Substitutions in a nanobody directed at a bacilliredoxin

The site on this target posed a problem of mixed chemistry. Apolar side chains on a helix lay among acidic and basic ones, next to a strand with an accessible backbone and loops bearing tyrosine and proline. A binder had to cover the apolar surface while accommodating the charges around it. The target was a BrxA/BrxB family bacilliredoxin from the Bacteroidota/Chlorobiota group, and the binder was a 126-residue nanobody (VHH).

Target sequence: MQFGFGIGPDTSWMREELTQFGVEELKTPEDVDRAMKEYKGTMLMAINSVCGCAAGNARPGLGIALENSEAKPDHMVTVFAGQDKEATAHARAYFSEYPPSSPAFAYFVDGEIKAMIPRHRIEGRTSEDVANDLKMVFEAFGKEKEQK

Starting nanobody: QVQLVESGGGLVQAGGSLRLSCAASGNIGSVMIVGWYRQTPGSQRELVATILLRDGRPAGNTNYVDSVKGRFTISGDNAKNTVYLQMSSLKPEDTAVYYCNLDQLRPAPGEEYEYWGQGTQVTVSS

Here is the predicted structure of the unmutated complex.
């Protein structure tokens, strides 16, 4: 329901909370294809959401993890569930064996999904808890490329 | 179906030690976070420690709640599909039911992300 001239719900700040960390928005299926096919090494995909646990836990948790981890992903991207619906559905087709979850974090090595941090590890937890999960994932897979 | 069995709880004097075990069986994925949680009556479960396992081996940092740092150690034994919580310098405040939690970050088809054990009582007398 819209109550203003040409103004829908404003989600731009939710996007900016990720882009401030250098996370690249994938807004179209073509954006998703490019990232999945061209970004080699480690990639984190944040599955963004308008929900309160994304705002209170997921997005701040990524910020904390990036400040406190030396094993950062080579690439960071995001799709916005419920907003950029075609891009989100397209991304999920690359890892369709995983139930849909948002907010969530998917971690890839050379285009292959290795781990998903799903909504239940975000909702009802703290941003520090989410950051700890992310750091563990970053460190677990960051070594794979160190000697190559 | 994944099952978790905790053991090693019991009654111990303050300053003492216990080792909790969480043995996992079933169709266990290759990437998981295993955690110990504790709960006292009337409270929510509190995270105590977590470890990420990759193919059964510890990978990445371990994490602890501040109140147990330096006293508790989480570790894994790949050969036994078991995660341990070594508890030292125990205090009466550590008295709780301790639960093992397993989150498969890459679940096998048909499996859930999250599993819980039934809990094991730890009682620390003053």
């Amino acid at each position: 329901m819209q109550f203003g001239f040409g103004i829908g719900p404003d989600t731009s700040w939710m996007r900016e909370e990720l882009t401030q960390f250098g996370v690249e928005e994938l807004k179209t299926p073509e954006d998703v294809d490019r990232a999945m096919k061209e970004y080699k090494g480690t990639m984190l995909m944040a599955i963004n959401s308008v929900c309160g646990c994304a705002a209170g836990n997921a997005r701040p948790g990524l910020g904390i993890a990036l400040e406190n981890s030396e094993a950062k992903p080579d690439h960071m991207v995001t799709v916005f569930a419920g907003q950029d619906k075609e891009a989100t559905a397209h991304a999920r087709a690359y890892f369709s064996e995983y139930p849909p979850s948002s907010p969530a974090f998917a971690y890839f090595v050379d285009g292959e999904i290795k781990a998903m941090i799903p909504r239940h590890r975000i909702e009802g937890r703290t941003s520090e808890d989410v950051a700890n999960d992310l750091k563990m994932v970053f460190e677990a897979f960051g070594k794979e490329k160190e000697q190559k | 179906q994944v099952q978790l069995v905790e053991s090693g709880g019991g009654l111990v004097q303050a300053g003492g030690s216990l080792r909790l075990s969480c043995a996992a069986s079933g169709n266990i994925g290759s990437v998981m976070i295993v955690g110990w949680y504790r709960q006292t009556p009337g409270s929510q479960r509190e995270l105590v420690a977590t470890i990420l396992l990759r193919d059964g081996r510890p990978a990445g940092n371990t994490n602890y709640v501040d109140s147990v740092k330096g006293r508790f150690t989480i570790s894994g034994d790949n050969a036994k599909n078991t995660v341990y919580l070594q508890m030292s310098s125990l205090k009466p405040e550590d008295t709780a039911v301790y639960y093992c939690n397993l989150d498969q970050l890459r679940p096998a088809p048909g499996e859930e992300y999250e599993y819980w054990g039934q809990g094991t009582q730890v009682t620390v007398s003053s």

All structures and changes in binding were computed, and none was checked by measurement. Residues were numbered sequentially along each chain, without an antibody numbering scheme. Each variant was built on and compared with the reference, meaning the best design up to that point.

In the starting model, CDR1 and CDR2 lay against the target helix bearing M136, V137, A140 and F141, and framework residue N61 hydrogen-bonded to target E139. In CDR3, D103 formed a hydrogen bond with target H120 and a salt bridge with target R121, while the rest of the loop reached target Y98 and the strand around M116.

1. I33M was predicted to leave affinity for the target about as it was. In CDR1, methionine lay against target R121, D133 and M136, just as isoleucine had, although binder L105 lost its packing on target M116. An unbranched, flexible apolar chain could apparently fill the same space without advantage. The starting design remained the reference.

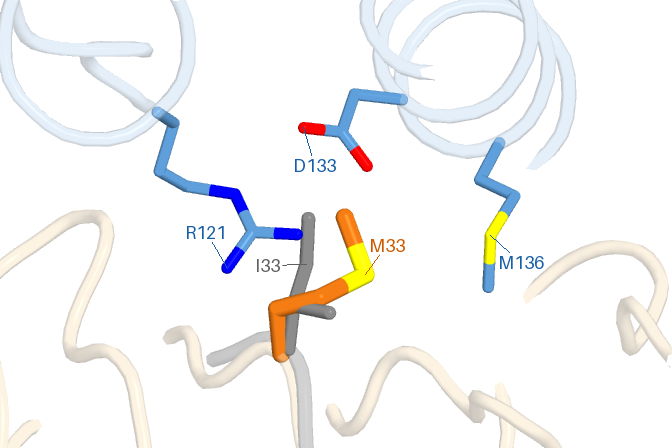
I33M is shown with target R121, D133 and M136, with the old side chain in gray, the new one in orange and target residues in blue. These views use one predicted model apiece and draw its polar contacts as dashes; some don't hold up in repeat predictions, and the text doesn't count them.

2. As a variant of the reference, L52F/E114D was predicted to be a far weaker binder. Phenylalanine in CDR2 kept the leucine's contacts with target M136, V137 and A140, and aspartate in CDR3 still touched target H120. Nearby, however, binder T50 left target M136, binder A59 left target A140, and the backbone of binder N61 lost its hydrogen bond to target E139. The larger ring may have pushed CDR2 away from the helix, but the two substitutions were not separated. Neither was kept.

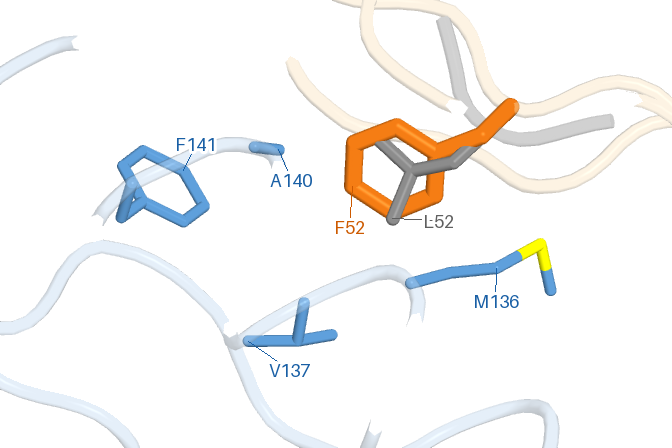
L52F is shown with target M136, V137, A140 and F141.

3. With R54M, binding was expected to stay level with the reference. This CDR2 arginine had hydrogen-bonded to the backbone of target A140, packed on F141 and E144, and formed a salt bridge with E144. Methionine gave up the polar interactions and simply rested on target A140 and F141. This suggested that the charge contributed little overall, as is common for salt bridges that compete with water. The reference was unchanged.

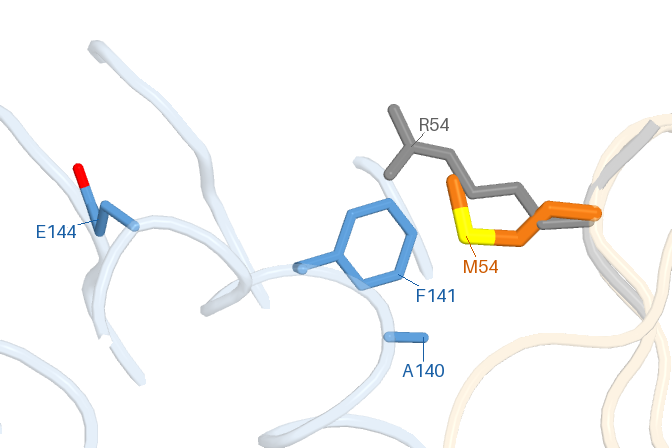
R54M is shown with target A140, F141 and E144.

4. The substitutions R106H/Y113W were made in CDR3, and the predicted outcome was an improvement in binding. Binder R106 had packed on target Y98 and paired with target E112, but it also sat near the like charge of target K114. Histidine, which is mostly uncharged, gave up the salt bridge, hydrogen-bonded to Y98 and packed on both Y98 and K114. Tryptophan covered the same target residues as tyrosine (Y98, P99, M116, P118 and H120) with a broader ring, while binder T50 lost contact with target M136. Relief of repulsion and fuller ring packing were both plausible causes, and this variant could not distinguish them. It became the reference.

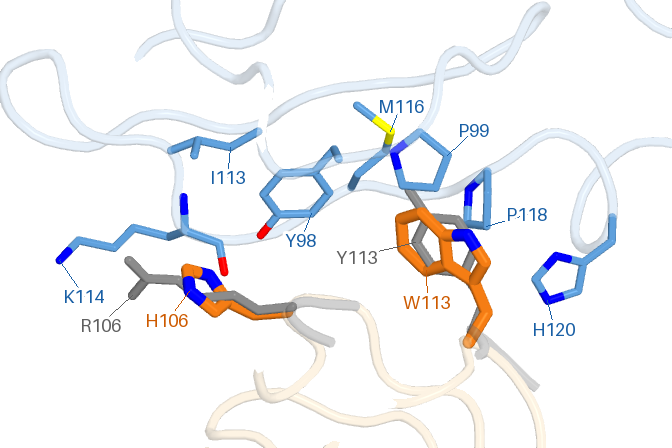
Y113W and R106H are shown with target residues including Y98, P99, K114, M116, P118 and H120.

5. I33M, now on the R106H/Y113W background, was again predicted to leave affinity essentially unchanged. Both side chains met target R121, D133 and M136, so the tolerance for methionine appeared to hold despite the altered CDR3. Isoleucine was retained.

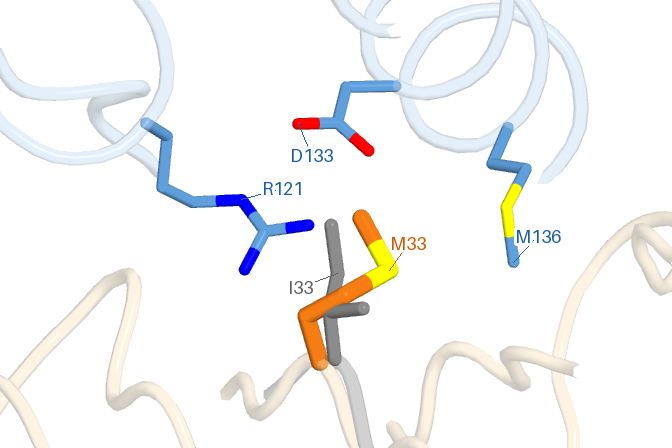
I33M is shown with target R121, D133 and M136.

6. Relative to the reference, L52V was predicted to be a much weaker binder. Leucine had packed on target M136 and V137, whereas the valine variant could not be placed reliably on the target, so its contacts were unknown. Valine is shorter and branches next to the backbone, and it may have failed to reach this apolar patch. Together with the phenylalanine variant, this suggested a narrow tolerance for size and shape. Leucine was retained.

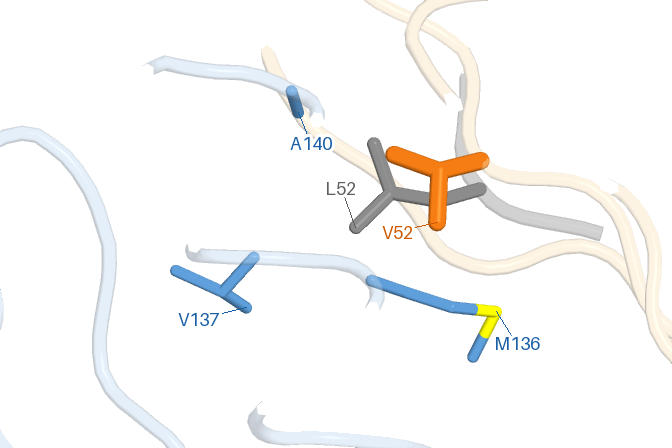
L52V is shown with target M136, V137 and A140.

7. With A59F, binding was expected to decrease relative to the reference. Alanine in CDR2 had rested on target A140, and phenylalanine touched that same residue without finding another partner. The contacts did not explain the decline, though a large ring may have been hard to accommodate where two small side chains had met. The substitution was discarded.

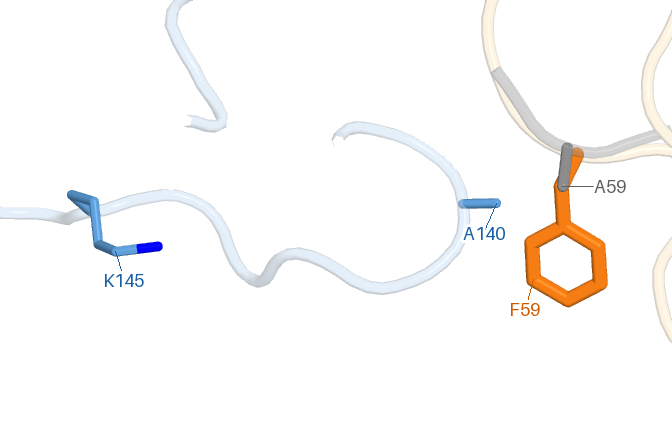
A59F is shown with target A140 and K145.

8. The binder was changed by I33L/H106R, and the predicted outcome was a large decline in binding. Leucine preserved the contacts with target R121, D133 and M136. The restored arginine still packed on target Y98 and hydrogen-bonded to the backbone of target I113, but it lost the histidine's hydrogen bond to Y98 and its packing on target K114. A positive charge near that lysine may have been unfavorable, or leucine may have fitted less well than isoleucine and methionine. Neither substitution could be blamed alone, and neither was kept.

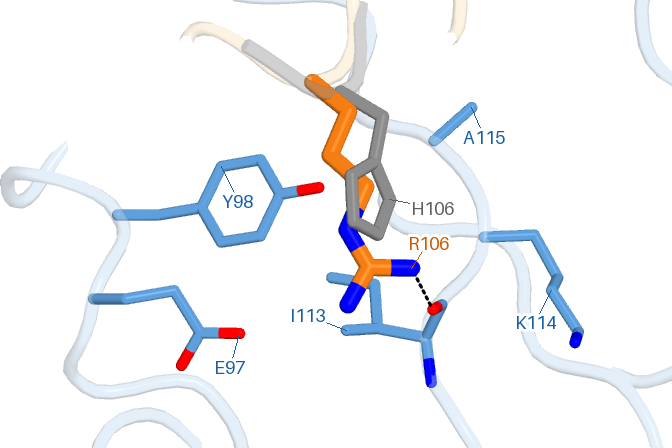
H106R is shown with target E97, Y98, I113, K114 and A115.

9. I33P was predicted to weaken affinity severely. Isoleucine had spanned target R121, D133 and M136, but no dependable bound arrangement was found with proline. Proline has less reach, lacks an amide hydrogen and restricts the backbone, so it may have distorted the end of CDR1 in a way that methionine did not. The reference stood.

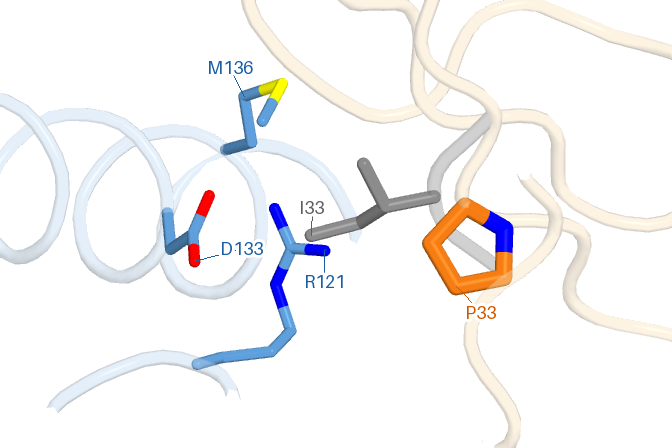
I33P is shown with target R121, D133 and M136, with the variant laid onto the pose of the earlier design.

10. As a variant of the reference, R54L was predicted to be a stronger binder. In this background, arginine hydrogen-bonded to the backbone of target A140 and packed on F141, without a salt bridge to E144. Leucine kept only the F141 contact, and binder P107 lost its packing on target Y98. The contacts alone did not account for the gain. Because methionine had been neutral in the starting design, removing the charge was probably not the whole reason, and the compact, less flexible leucine may have suited the aromatic ring better. R54L was carried forward.

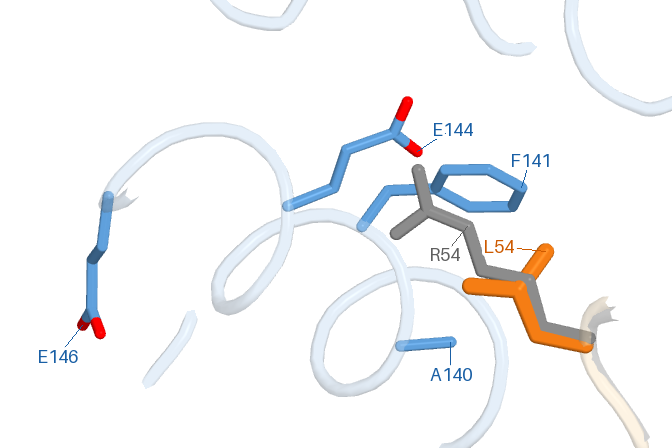
R54L is shown with target A140, F141, E144 and E146.

11. With G29S, binding was expected to remain level with the reference. Neither residue made lasting contact with the target from this CDR1 position, consistent with tolerance for a small polar group there. Binder L105 again lost its packing on target M116 at no evident cost. Glycine was retained.

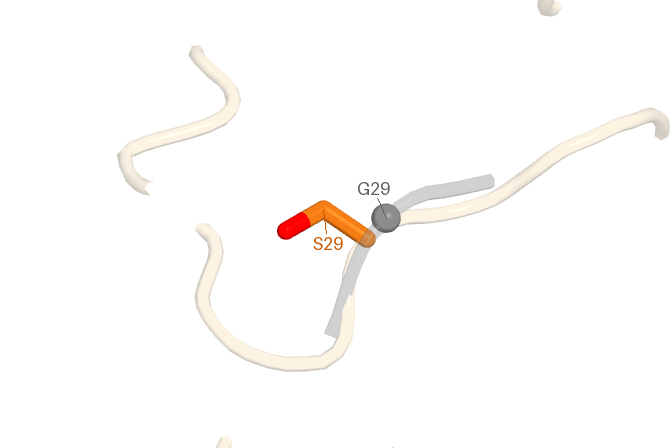
G29S is shown, with no target residue close enough to be drawn.

12. The substitutions L105T/P107A were made in CDR3, and the predicted outcome was a steep decline in binding. Binder L105 had packed on target A115 and M116 and formed a backbone-to-backbone hydrogen bond with M116, while binder P107 only grazed target Y98. The variant gave no trustworthy model of the complex. Threonine offered less apolar surface and alanine removed a backbone constraint, so either could have unsettled the loop against the target strand. Both were discarded.

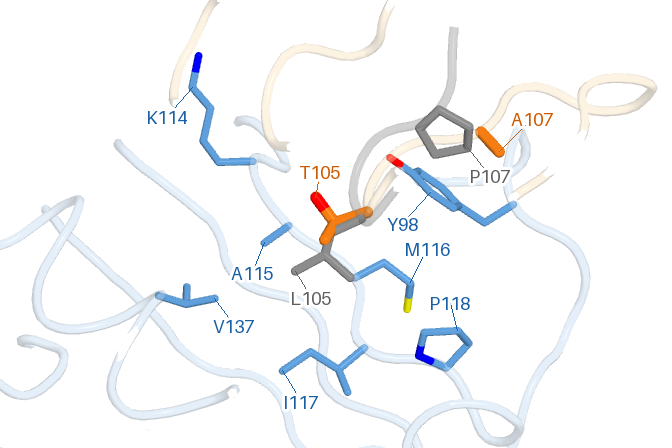
L105T and P107A are shown with target residues including Y98, K114, A115 and M116.

13. Q104R was predicted to improve affinity. Neither glutamine nor arginine touched the target consistently, but the surrounding CDR3 contacts shifted. Binder P107 now packed on target E97, Y98 and P99. Binder L105 lost its packing on target M116, and binder H106 lost both its hydrogen bond to target Y98 and its contact with target K114. The benefit was therefore probably indirect, perhaps through a loop shape that seated the proline more fully. This variant became the reference.

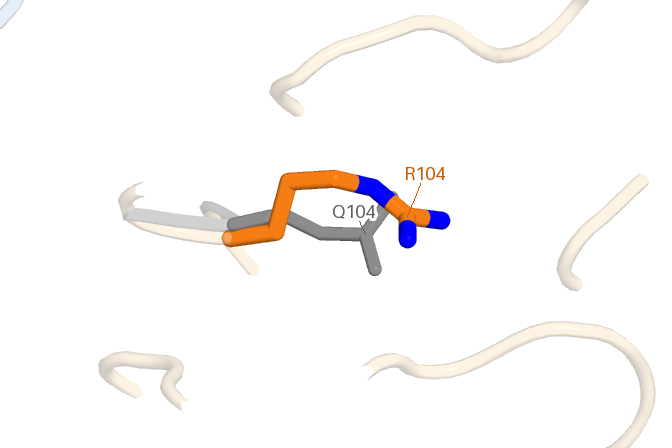
Q104R is shown, with no target residue close enough to be drawn.

14. Compared with the reference, T50F/W113L was predicted to be a far weaker binder. Binder T50 had packed on target M136, whereas phenylalanine only brushed M136 and R121. Tryptophan had covered target Y98, P99, P118 and H120, of which leucine retained only P99. Binder P107 also left target P99, although the backbone of binder L105 gained a hydrogen bond to target Y98. Loss of the broad aromatic face was a likely contributor, but a poor fit at position 50 could not be excluded. Neither substitution was kept.

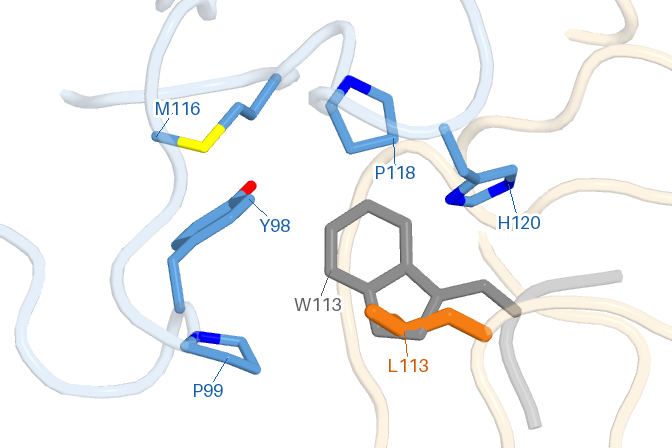
W113L is shown with target Y98, P99, M116, P118 and H120.

15. With the reversion W113Y, binding was expected to decrease. Tyrosine kept target P99, P118 and H120 and added M116, but it no longer reached Y98. Binder H106 regained its hydrogen bond to target Y98, while binder P107 lost target E97 and P99. This single substitution showed that tryptophan was preferred in this background, probably because its larger ring spanned both target loops and helped position the proline. Tryptophan was retained.

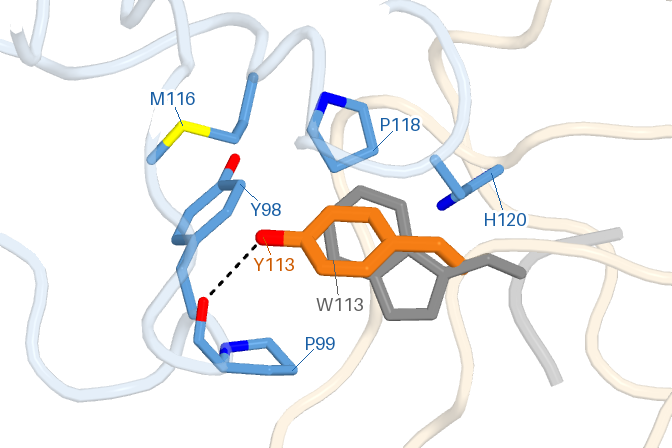
W113Y is shown with target Y98, P99, M116, P118 and H120.

16. V31W was made in CDR1, and the predicted outcome was a large decline in binding. Valine had touched target F141, and tryptophan reached both F141 and A140. Around it, binder I33 lost target M136, L52 lost target V137, and L54 lost target F141. The bulky ring appeared to displace these neighbors from the helix. New contacts in CDR3 (binder H106 with target Y98, W113 with target M116, and E114 with target H120) did not compensate. Valine was retained.

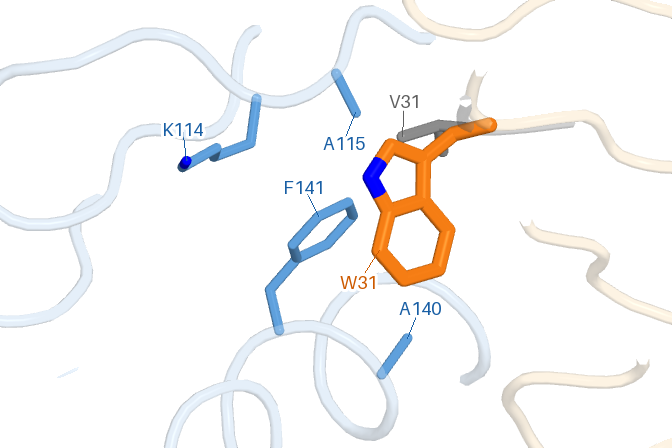
V31W is shown with target K114, A115, A140 and F141.

The best design was the one reached in variant 13, carrying R54L/Q104R/R106H/Y113W. It was predicted to bind far better than the starting nanobody, and its interface was modelled with confidence.

Final nanobody: QVQLVESGGGLVQAGGSLRLSCAASGNIGSVMIVGWYRQTPGSQRELVATILLLDGRPAGNTNYVDSVKGRFTISGDNAKNTVYLQMSSLKPEDTAVYYCNLDRLHPAPGEEWEYWGQGTQVTVSS

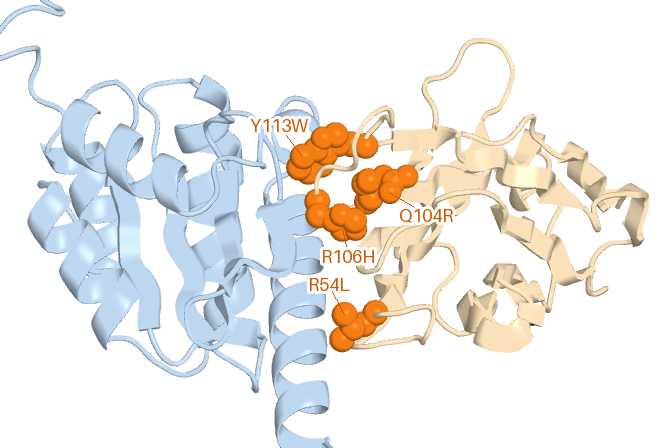
The whole final complex is shown with the target in pale blue, the binder in pale orange and the side chains that differ from the start as orange spheres.

Against the target helix, the predictions favored closely fitted apolar side chains of modest size. These were binder V31 and L54 on target F141, isoleucine or methionine at position 33 on target R121, D133 and M136, L52 on target M136, V137 and A140, and a small residue at position 59 opposite target A140. A salt bridge to target E144 appeared dispensable. The polar links from binder D103 to target H120 and R121, and from binder N61 to target E139, were present in both the starting and final designs, although neither position was varied.

In CDR3, the predictions favored tryptophan at position 113 across target Y98, P99, P118 and H120, and arginine at position 104, apparently for its effect on the loop. They also supported keeping L105 against the target strand, with H106 and P107 on target Y98, though those positions were only changed alongside others. The features to avoid were bulky rings at binder positions 31 and 59 (and possibly 50 and 52), a shorter side chain at 52, proline at 33, a smaller residue at 113 and, less certainly, a positive charge beside target K114.